# Mutating an antibody against ferrous iron transport protein A

The target is ferrous iron transport protein A from unclassified Bacillota: MDIWLSLDRLRAGQRGTVEKIGLTGPLGRRLTDLGLVEGTRVACRMTAPRGDPLAFELRGTVIALRASDARRILCRLEG

The starting binder is an antibody Fv: VH: QVQLVQSGAEVKKPGASVKVSCKASGYTFTDKIMHWVRQAPGQGLEWMGETDPKYDQTTYNEKFKGKATMTRDTSTSTAYMELSSLRSEDTAVYYCTISDYPGTYLPYWGQGTLVTVSS VL: DIVMTQTPLSLSVTPGQPASISCRSSQSSLDYGGDPLLEWYLQKPGQSPKLLIYKASNRFSGVPDRFSGSGSGTGFTLKISRVEAEDVGVYYCFQEFFLTFTFGGGTKLEIK

Co-folded model of the target and the binder:
């Protein structure tokens, strides 16, 4: 059974394939310009203490997201 | 001691608006997500939406978009939910409740605020 | 949207006897560790809801050990090994999946 979770629930070393993006507005547009779209593979590189913010690698770039923004992106967990 | 204390019961006429408050104490207000849940008379619980007070970000149950507006004031550790264009079907008890982030469970609840809409 | 179906809608139990309440969800919801994101709440008459069980099977602090939860995937059960008078009220299951939060319709427990 596939495991589906929002990006804020990934931990360092876990990877996922983006399934749905619930972000809108300027941040959503900027992430889309960086290539964060459905089907994009992302890897959680690190989390700050308490799990917020998180750092993700996608398309060779590392970005930081607040947990509140990361929770709006659904992915399918990869092994 | 975590506590959520809500404002008192309200009686409103159709077309009016109401703003329910939920004052938090016993924890750092910006560390937990504030949720709103309604319960119409004789009916079950219905999740309305949540506010992340740290970032002032709100997610609404689609059913309540345009009806409910959820806000907060970090200086007073108080969350608010405003209902506009009240109708008789908005008569319900409205609860505030909190969760840890990223957890979803709701261990602490306010006492509820009865909003009655009648002509 | 998630549909949560509870059965039975009500039950009447002789004190000291067991009770069992079922919840079925249209959507499986798991955390990163594979634990179900499914909870049980009790609303006693005239009171706010209170958390009983989280992650399908973990009792919240202060909840008596006569309450137990089980299940996985889309099917979950709350059991009370010996019903007491203080257990009267309405039981709700609750699930979160990607910005969607849903309570079941509730199960009313009464003493026979």

The site includes an arginine-rich helical patch, target R9, R71 and R72, and neighboring strands carrying target W4, K20, I73 and L74. Binder residues are always marked heavy or light, and numbering runs sequentially along each chain. Every structure here is modeled, and every verdict on binding is a prediction, not a measurement.

1. Q: Good or bad for predicted binding: heavy K54N + light F98A + light L99S? A: Bad, so the starting design remains the running best. Heavy K54 forms a salt bridge with target D52, light F98 lies against target K20, R72, I73 and L74, and light L99 touches target R72. Without them, the model cannot place the antibody reliably. Losing a charge and two hydrophobic side chains probably costs too much, though the effects cannot be separated.

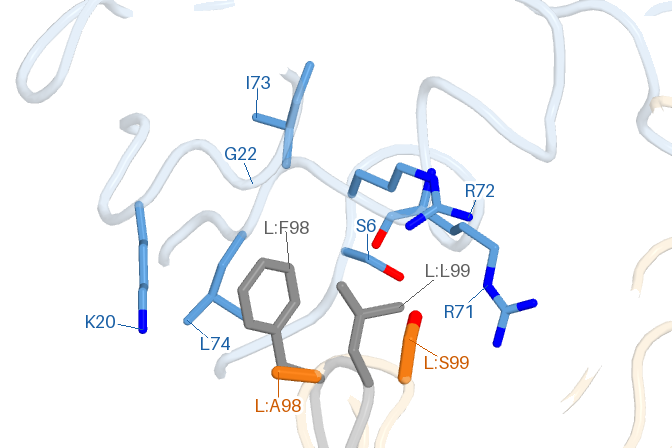
Light F98A + L99S laid onto the earlier pose near target K20, R72, I73 and L74, with old side chains gray, new ones orange and target residues blue. The close-ups each come from a single predicted structure, whose polar contacts are dashed; some don't hold up in repeat predictions, and the text doesn't count them.

2. Q: Should light F98Y go into the affinity-maturation round? A: Optional; predicted binding is about the same, and the running best stays. This CDR-L3 tyrosine keeps the packing on target K20, R72 and L74. It gains a hydrogen bond to the target R72 backbone but leaves target I73, apparently an even trade.

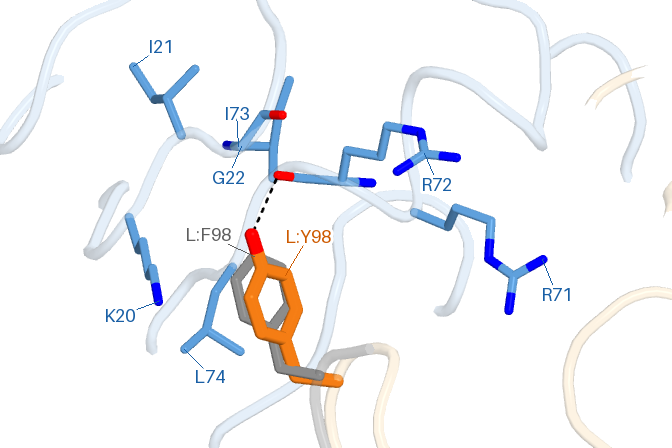
Light F98Y beside target K20, R72, I73 and L74.

3. Q: Does light G33N weaken or strengthen the modeled association with the target? A: It strengthens it and becomes the running best. Neither residue makes a lasting target contact from this CDR-L1 position, so contacts do not explain the gain. Replacing a flexible glycine may steady the loop.

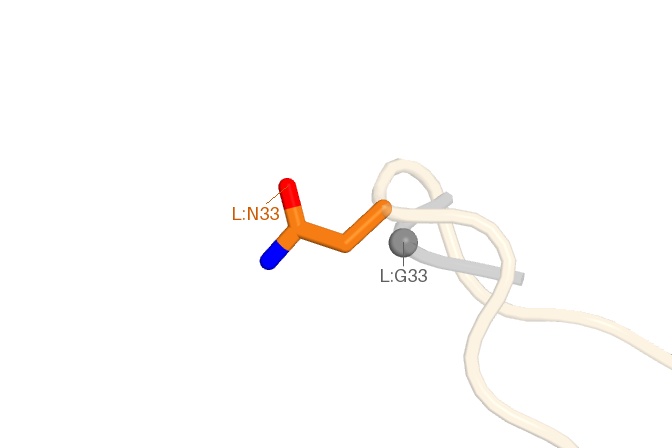
Light G33N, with no target residue close enough to draw.

4. Q: Is heavy Q57E + G103E good or bad for predicted binding? A: Good, and both mutations carry forward. In CDR-H2, heavy E57 keeps the glutamine's hydrogen bond to target S68 and adds a salt bridge with target R66, despite the like charge of target D69 nearby. Heavy position 103, in CDR-H3, has no persistent contact before or after. Extra negative charge plausibly suits this basic surface, but neither mutation is tested alone.

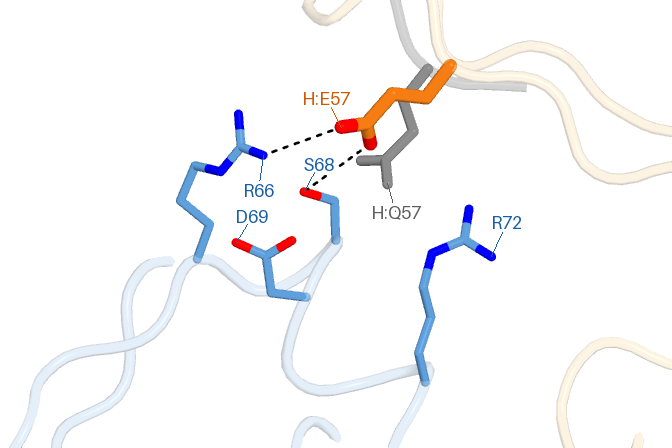
Heavy Q57E among target R66, S68, D69 and R72.

5. Q: Does light F98L belong in the maturation round? A: No; it is predicted to undermine binding badly and is dropped. The phenylalanine spans target S6, K20, R72, I73 and L74, whereas leucine leaves the complex without a dependable pose. Hydrophobicity alone seems insufficient here; the patch appears to need a broad, flat ring.

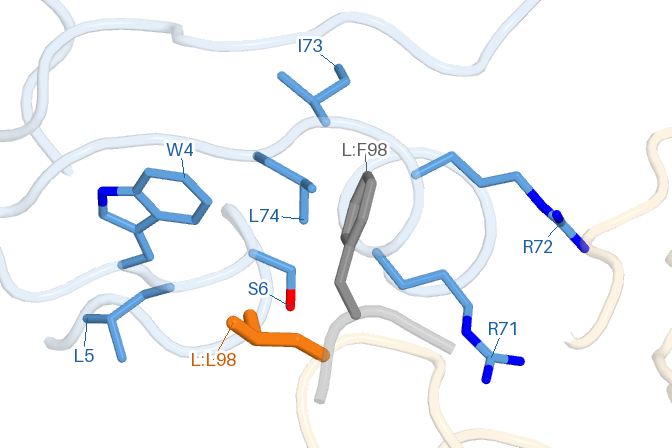
Light F98L near target S6, R72, I73 and L74.

6. Q: Does heavy T58K + heavy S99I + light F98Y weaken or strengthen the computed association? A: It strengthens it, giving a new running best. Light Y98 hydrogen-bonds to the target R72 backbone, this time keeping target I73. Heavy position 58 only grazes target R72 either way, and heavy position 99 makes no regular contact.

The pose also shifts. Heavy E50 gains a salt bridge with target R72, while heavy E57 lets go of target R66 and S68, and heavy Y101 loses its bond to target D8. Heavy D52 and K54 approach like charges, target D69 and R66 respectively. Since light F98Y alone was neutral earlier, the credit goes to the combination.

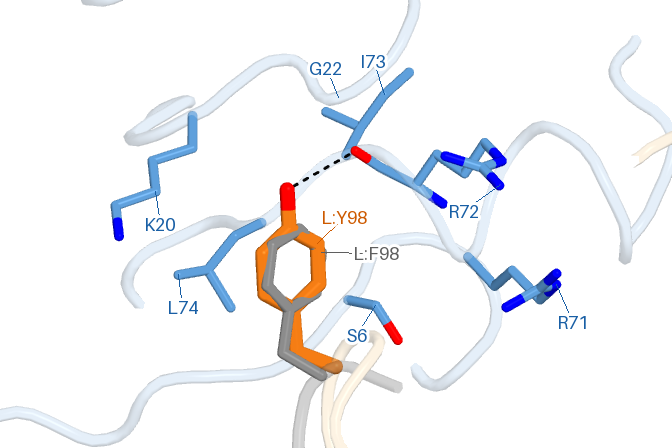
Light F98Y against target K20, R72, I73 and L74.

7. Q: Good or bad for modeled binding: heavy Y101Q? A: Very bad, and it is not kept. The CDR-H3 tyrosine packs on target S68 and R71 and hydrogen-bonds to the latter. Glutamine manages only a bond from its backbone to target R50, and CDR-L1 loses its hydrogen bonds to target R9. The ring probably braces the antibody against the helix in a way a flexible amide cannot.

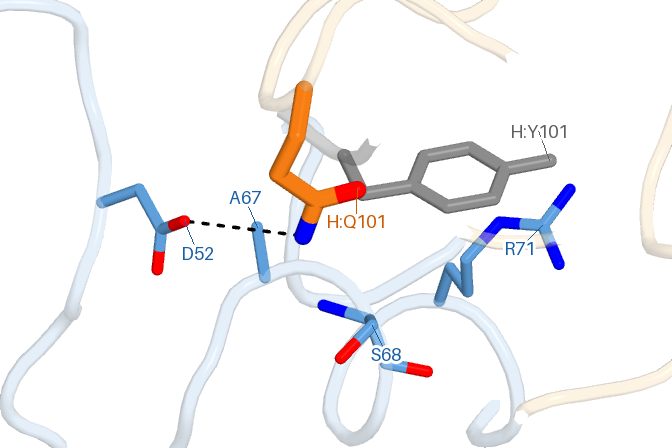
Heavy Y101Q near target A67, S68 and R71.

8. Q: Should heavy D52L go into the maturation round? A: No; predicted binding falls sharply, so the aspartate stays. It forms a salt bridge from CDR-H2 to target R66 while sitting close to the acidic target D69. Leucine removes both attraction and repulsion, merely brushing target S68, D69 and R72. The salt bridge appears to be worth far more than the repulsion costs.

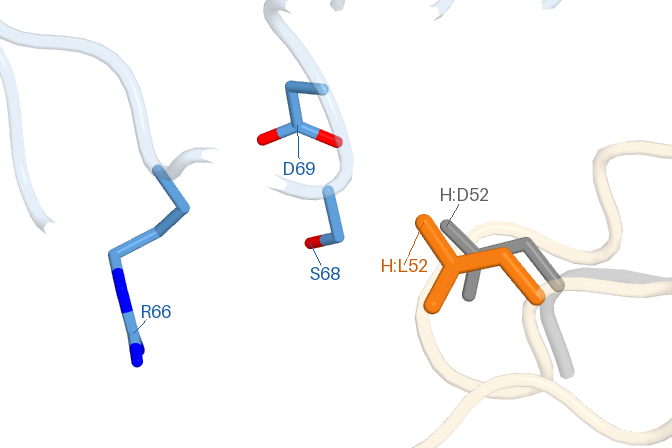
Heavy D52L beside target R66, S68 and D69.

9. Q: Does heavy T59Q + light S29Q + light Y98W weaken or strengthen the predicted association? A: It does neither, leaving the running best unchanged. The glutamines give up hydrogen bonds from heavy T59 to target R72 and from light S29 to target R9. Light W98 leaves target I73, spreads onto target I21 and G22, and bonds to the backbone of target R71 instead of R72. A larger ring seems to fit, although gains and losses may be canceling.

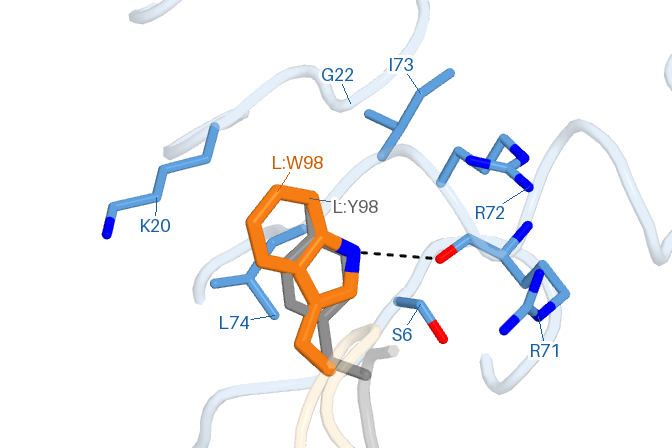
Light Y98W near target K20, G22, R71, R72 and L74.

10. Q: Is heavy Y101W + light L37P good or bad for computed binding? A: Very bad; both are discarded. Heavy Y101 rests on target S68 and R71, and light L37 just reaches target R9, but the variant has no trustworthy pose. Tryptophan may be too bulky beside the helix, or proline may distort CDR-L1. Either could be responsible.

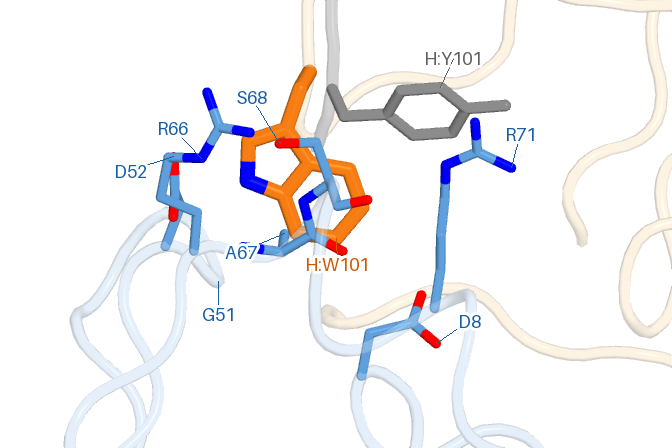
Heavy Y101W laid onto the earlier pose near target D8, A67, S68 and R71.

11. Q: Should light L30F join the maturation round? A: Yes; it is predicted to boost binding and becomes the running best. Both residues hydrogen-bond to target R9 through their backbone. Nearby, light Y32 trades a bond to the target R50 backbone for packing on target R11, and light E96 loses a salt bridge with target R71. The ring adds no contact itself, so it may act by shaping CDR-L1.

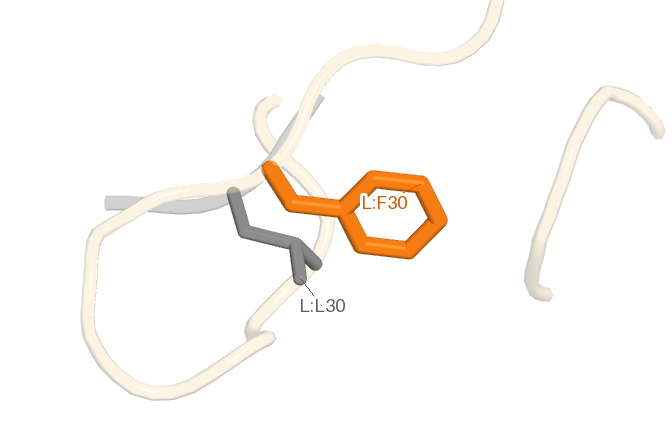
Light L30F, with no target residue near enough to show.

12. Q: Does heavy E57S weaken or strengthen the modeled association? A: It weakens it, so glutamate stays. In the current pose, heavy E57 packs on target L23, T24 and R72, and hydrogen-bonds to the target T24 side chain and the backbone of target T24 and G25. Serine bonds only to target R72, and the salt bridge between heavy D52 and target R66 disappears too. Serine is probably too short to reach that target loop.

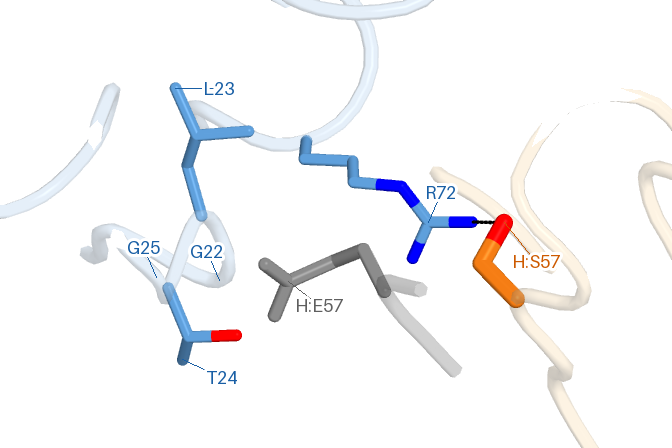
Heavy E57S near target L23, T24, G25 and R72.

13. Q: Good or bad for predicted binding: light F30M? A: Bad, and phenylalanine is retained. Methionine loses the backbone hydrogen bond to target R9, and the return of the salt bridge from light E96 to target R71 does not compensate. Leucine and phenylalanine both keep the hydrogen bond, so perhaps the more flexible methionine positions the loop less well.

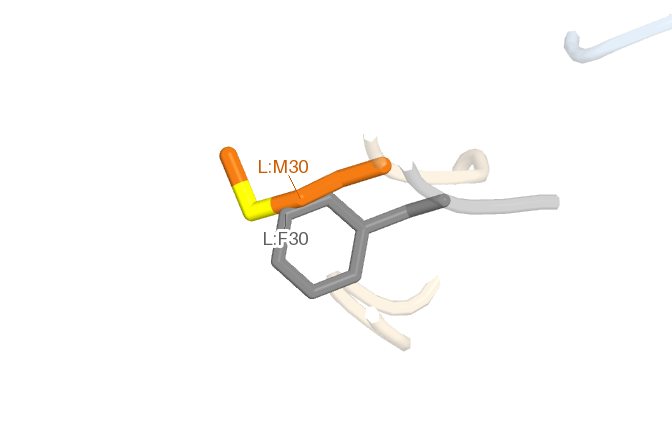
Light F30M, with no target residue in drawing range.

14. Q: Should heavy E50D + light D31T + light Y32D go into the maturation round? A: No; predicted binding is far weaker, and none is kept. Heavy E50 forms salt bridges with target R71 and R72, but the shorter aspartate holds only R71. Light D32 swaps tyrosine's packing on target R11 for salt bridges with target R9 and R11, while light position 31 still only skims target R9. Exposed charge pairs may repay little of the lost reach and ring packing, though no single mutation can be blamed.

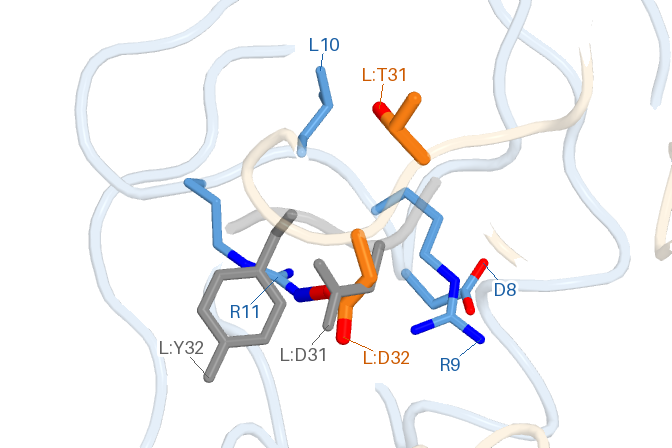
Light Y32D + D31T beside target D8, R9, L10 and R11.

15. Q: Does light S29Y weaken or strengthen the predicted association? A: It weakens it, and serine stays. Tyrosine gives up the hydrogen bond to target R9 to pack on target L5 and bond to target S6. Elsewhere, heavy E57 stops packing on target T24 and light Y98 leaves target I73. The bulky ring may pull the antibody away from better contacts.

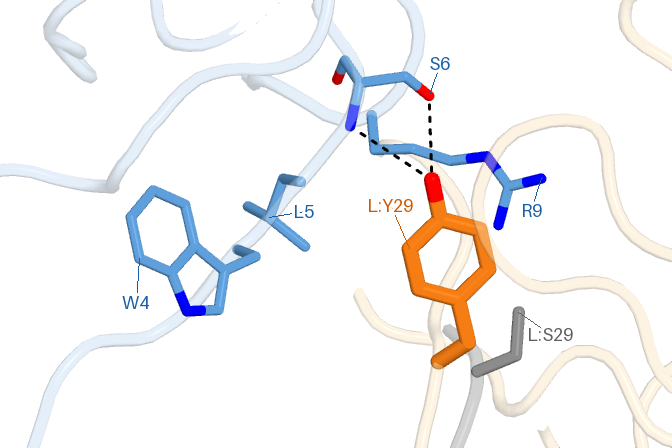
Light S29Y near target W4, L5, S6 and R9.

The overall best is variant 11, predicted to bind far better than the start, with a confidently modeled interface. It carries heavy Q57E + T58K + S99I + G103E and light L30F + G33N + F98Y.

Its sequence is: VH: QVQLVQSGAEVKKPGASVKVSCKASGYTFTDKIMHWVRQAPGQGLEWMGETDPKYDEKTYNEKFKGKATMTRDTSTSTAYMELSSLRSEDTAVYYCTIIDYPETYLPYWGQGTLVTVSS VL: DIVMTQTPLSLSVTPGQPASISCRSSQSSFDYNGDPLLEWYLQKPGQSPKLLIYKASNRFSGVPDRFSGSGSGTGFTLKISRVEAEDVGVYYCFQEFYLTFTFGGGTKLEIK

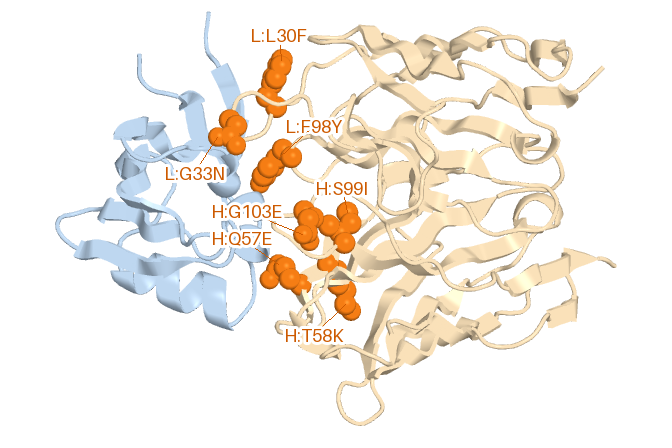
The final complex, with the target pale blue, the binder pale orange and side chains that differ from the start as orange spheres.

So what does this target want? The predictions favor aromatic rings and well-placed acids around its arginines. Light 98 needs a ring against target K20, R72, I73 and L74, and heavy 101 does best as tyrosine beside target S68 and R71. Heavy D52 pairs with target R66, heavy E50 with target R71 and R72, and heavy E57 reaches the loop at target T24. Around target R9, the favored CDR-L1 has a small serine at light 29, phenylalanine at 30, tyrosine at 32 and asparagine at 33, even though that last residue makes no steady contact.

The same predictions argue against leucine at light 98 or heavy 52, glutamine at heavy 101, serine at heavy 57, methionine at light 30 and tyrosine at light 29. They also warn against assuming that a new salt bridge will pay for contacts lost elsewhere.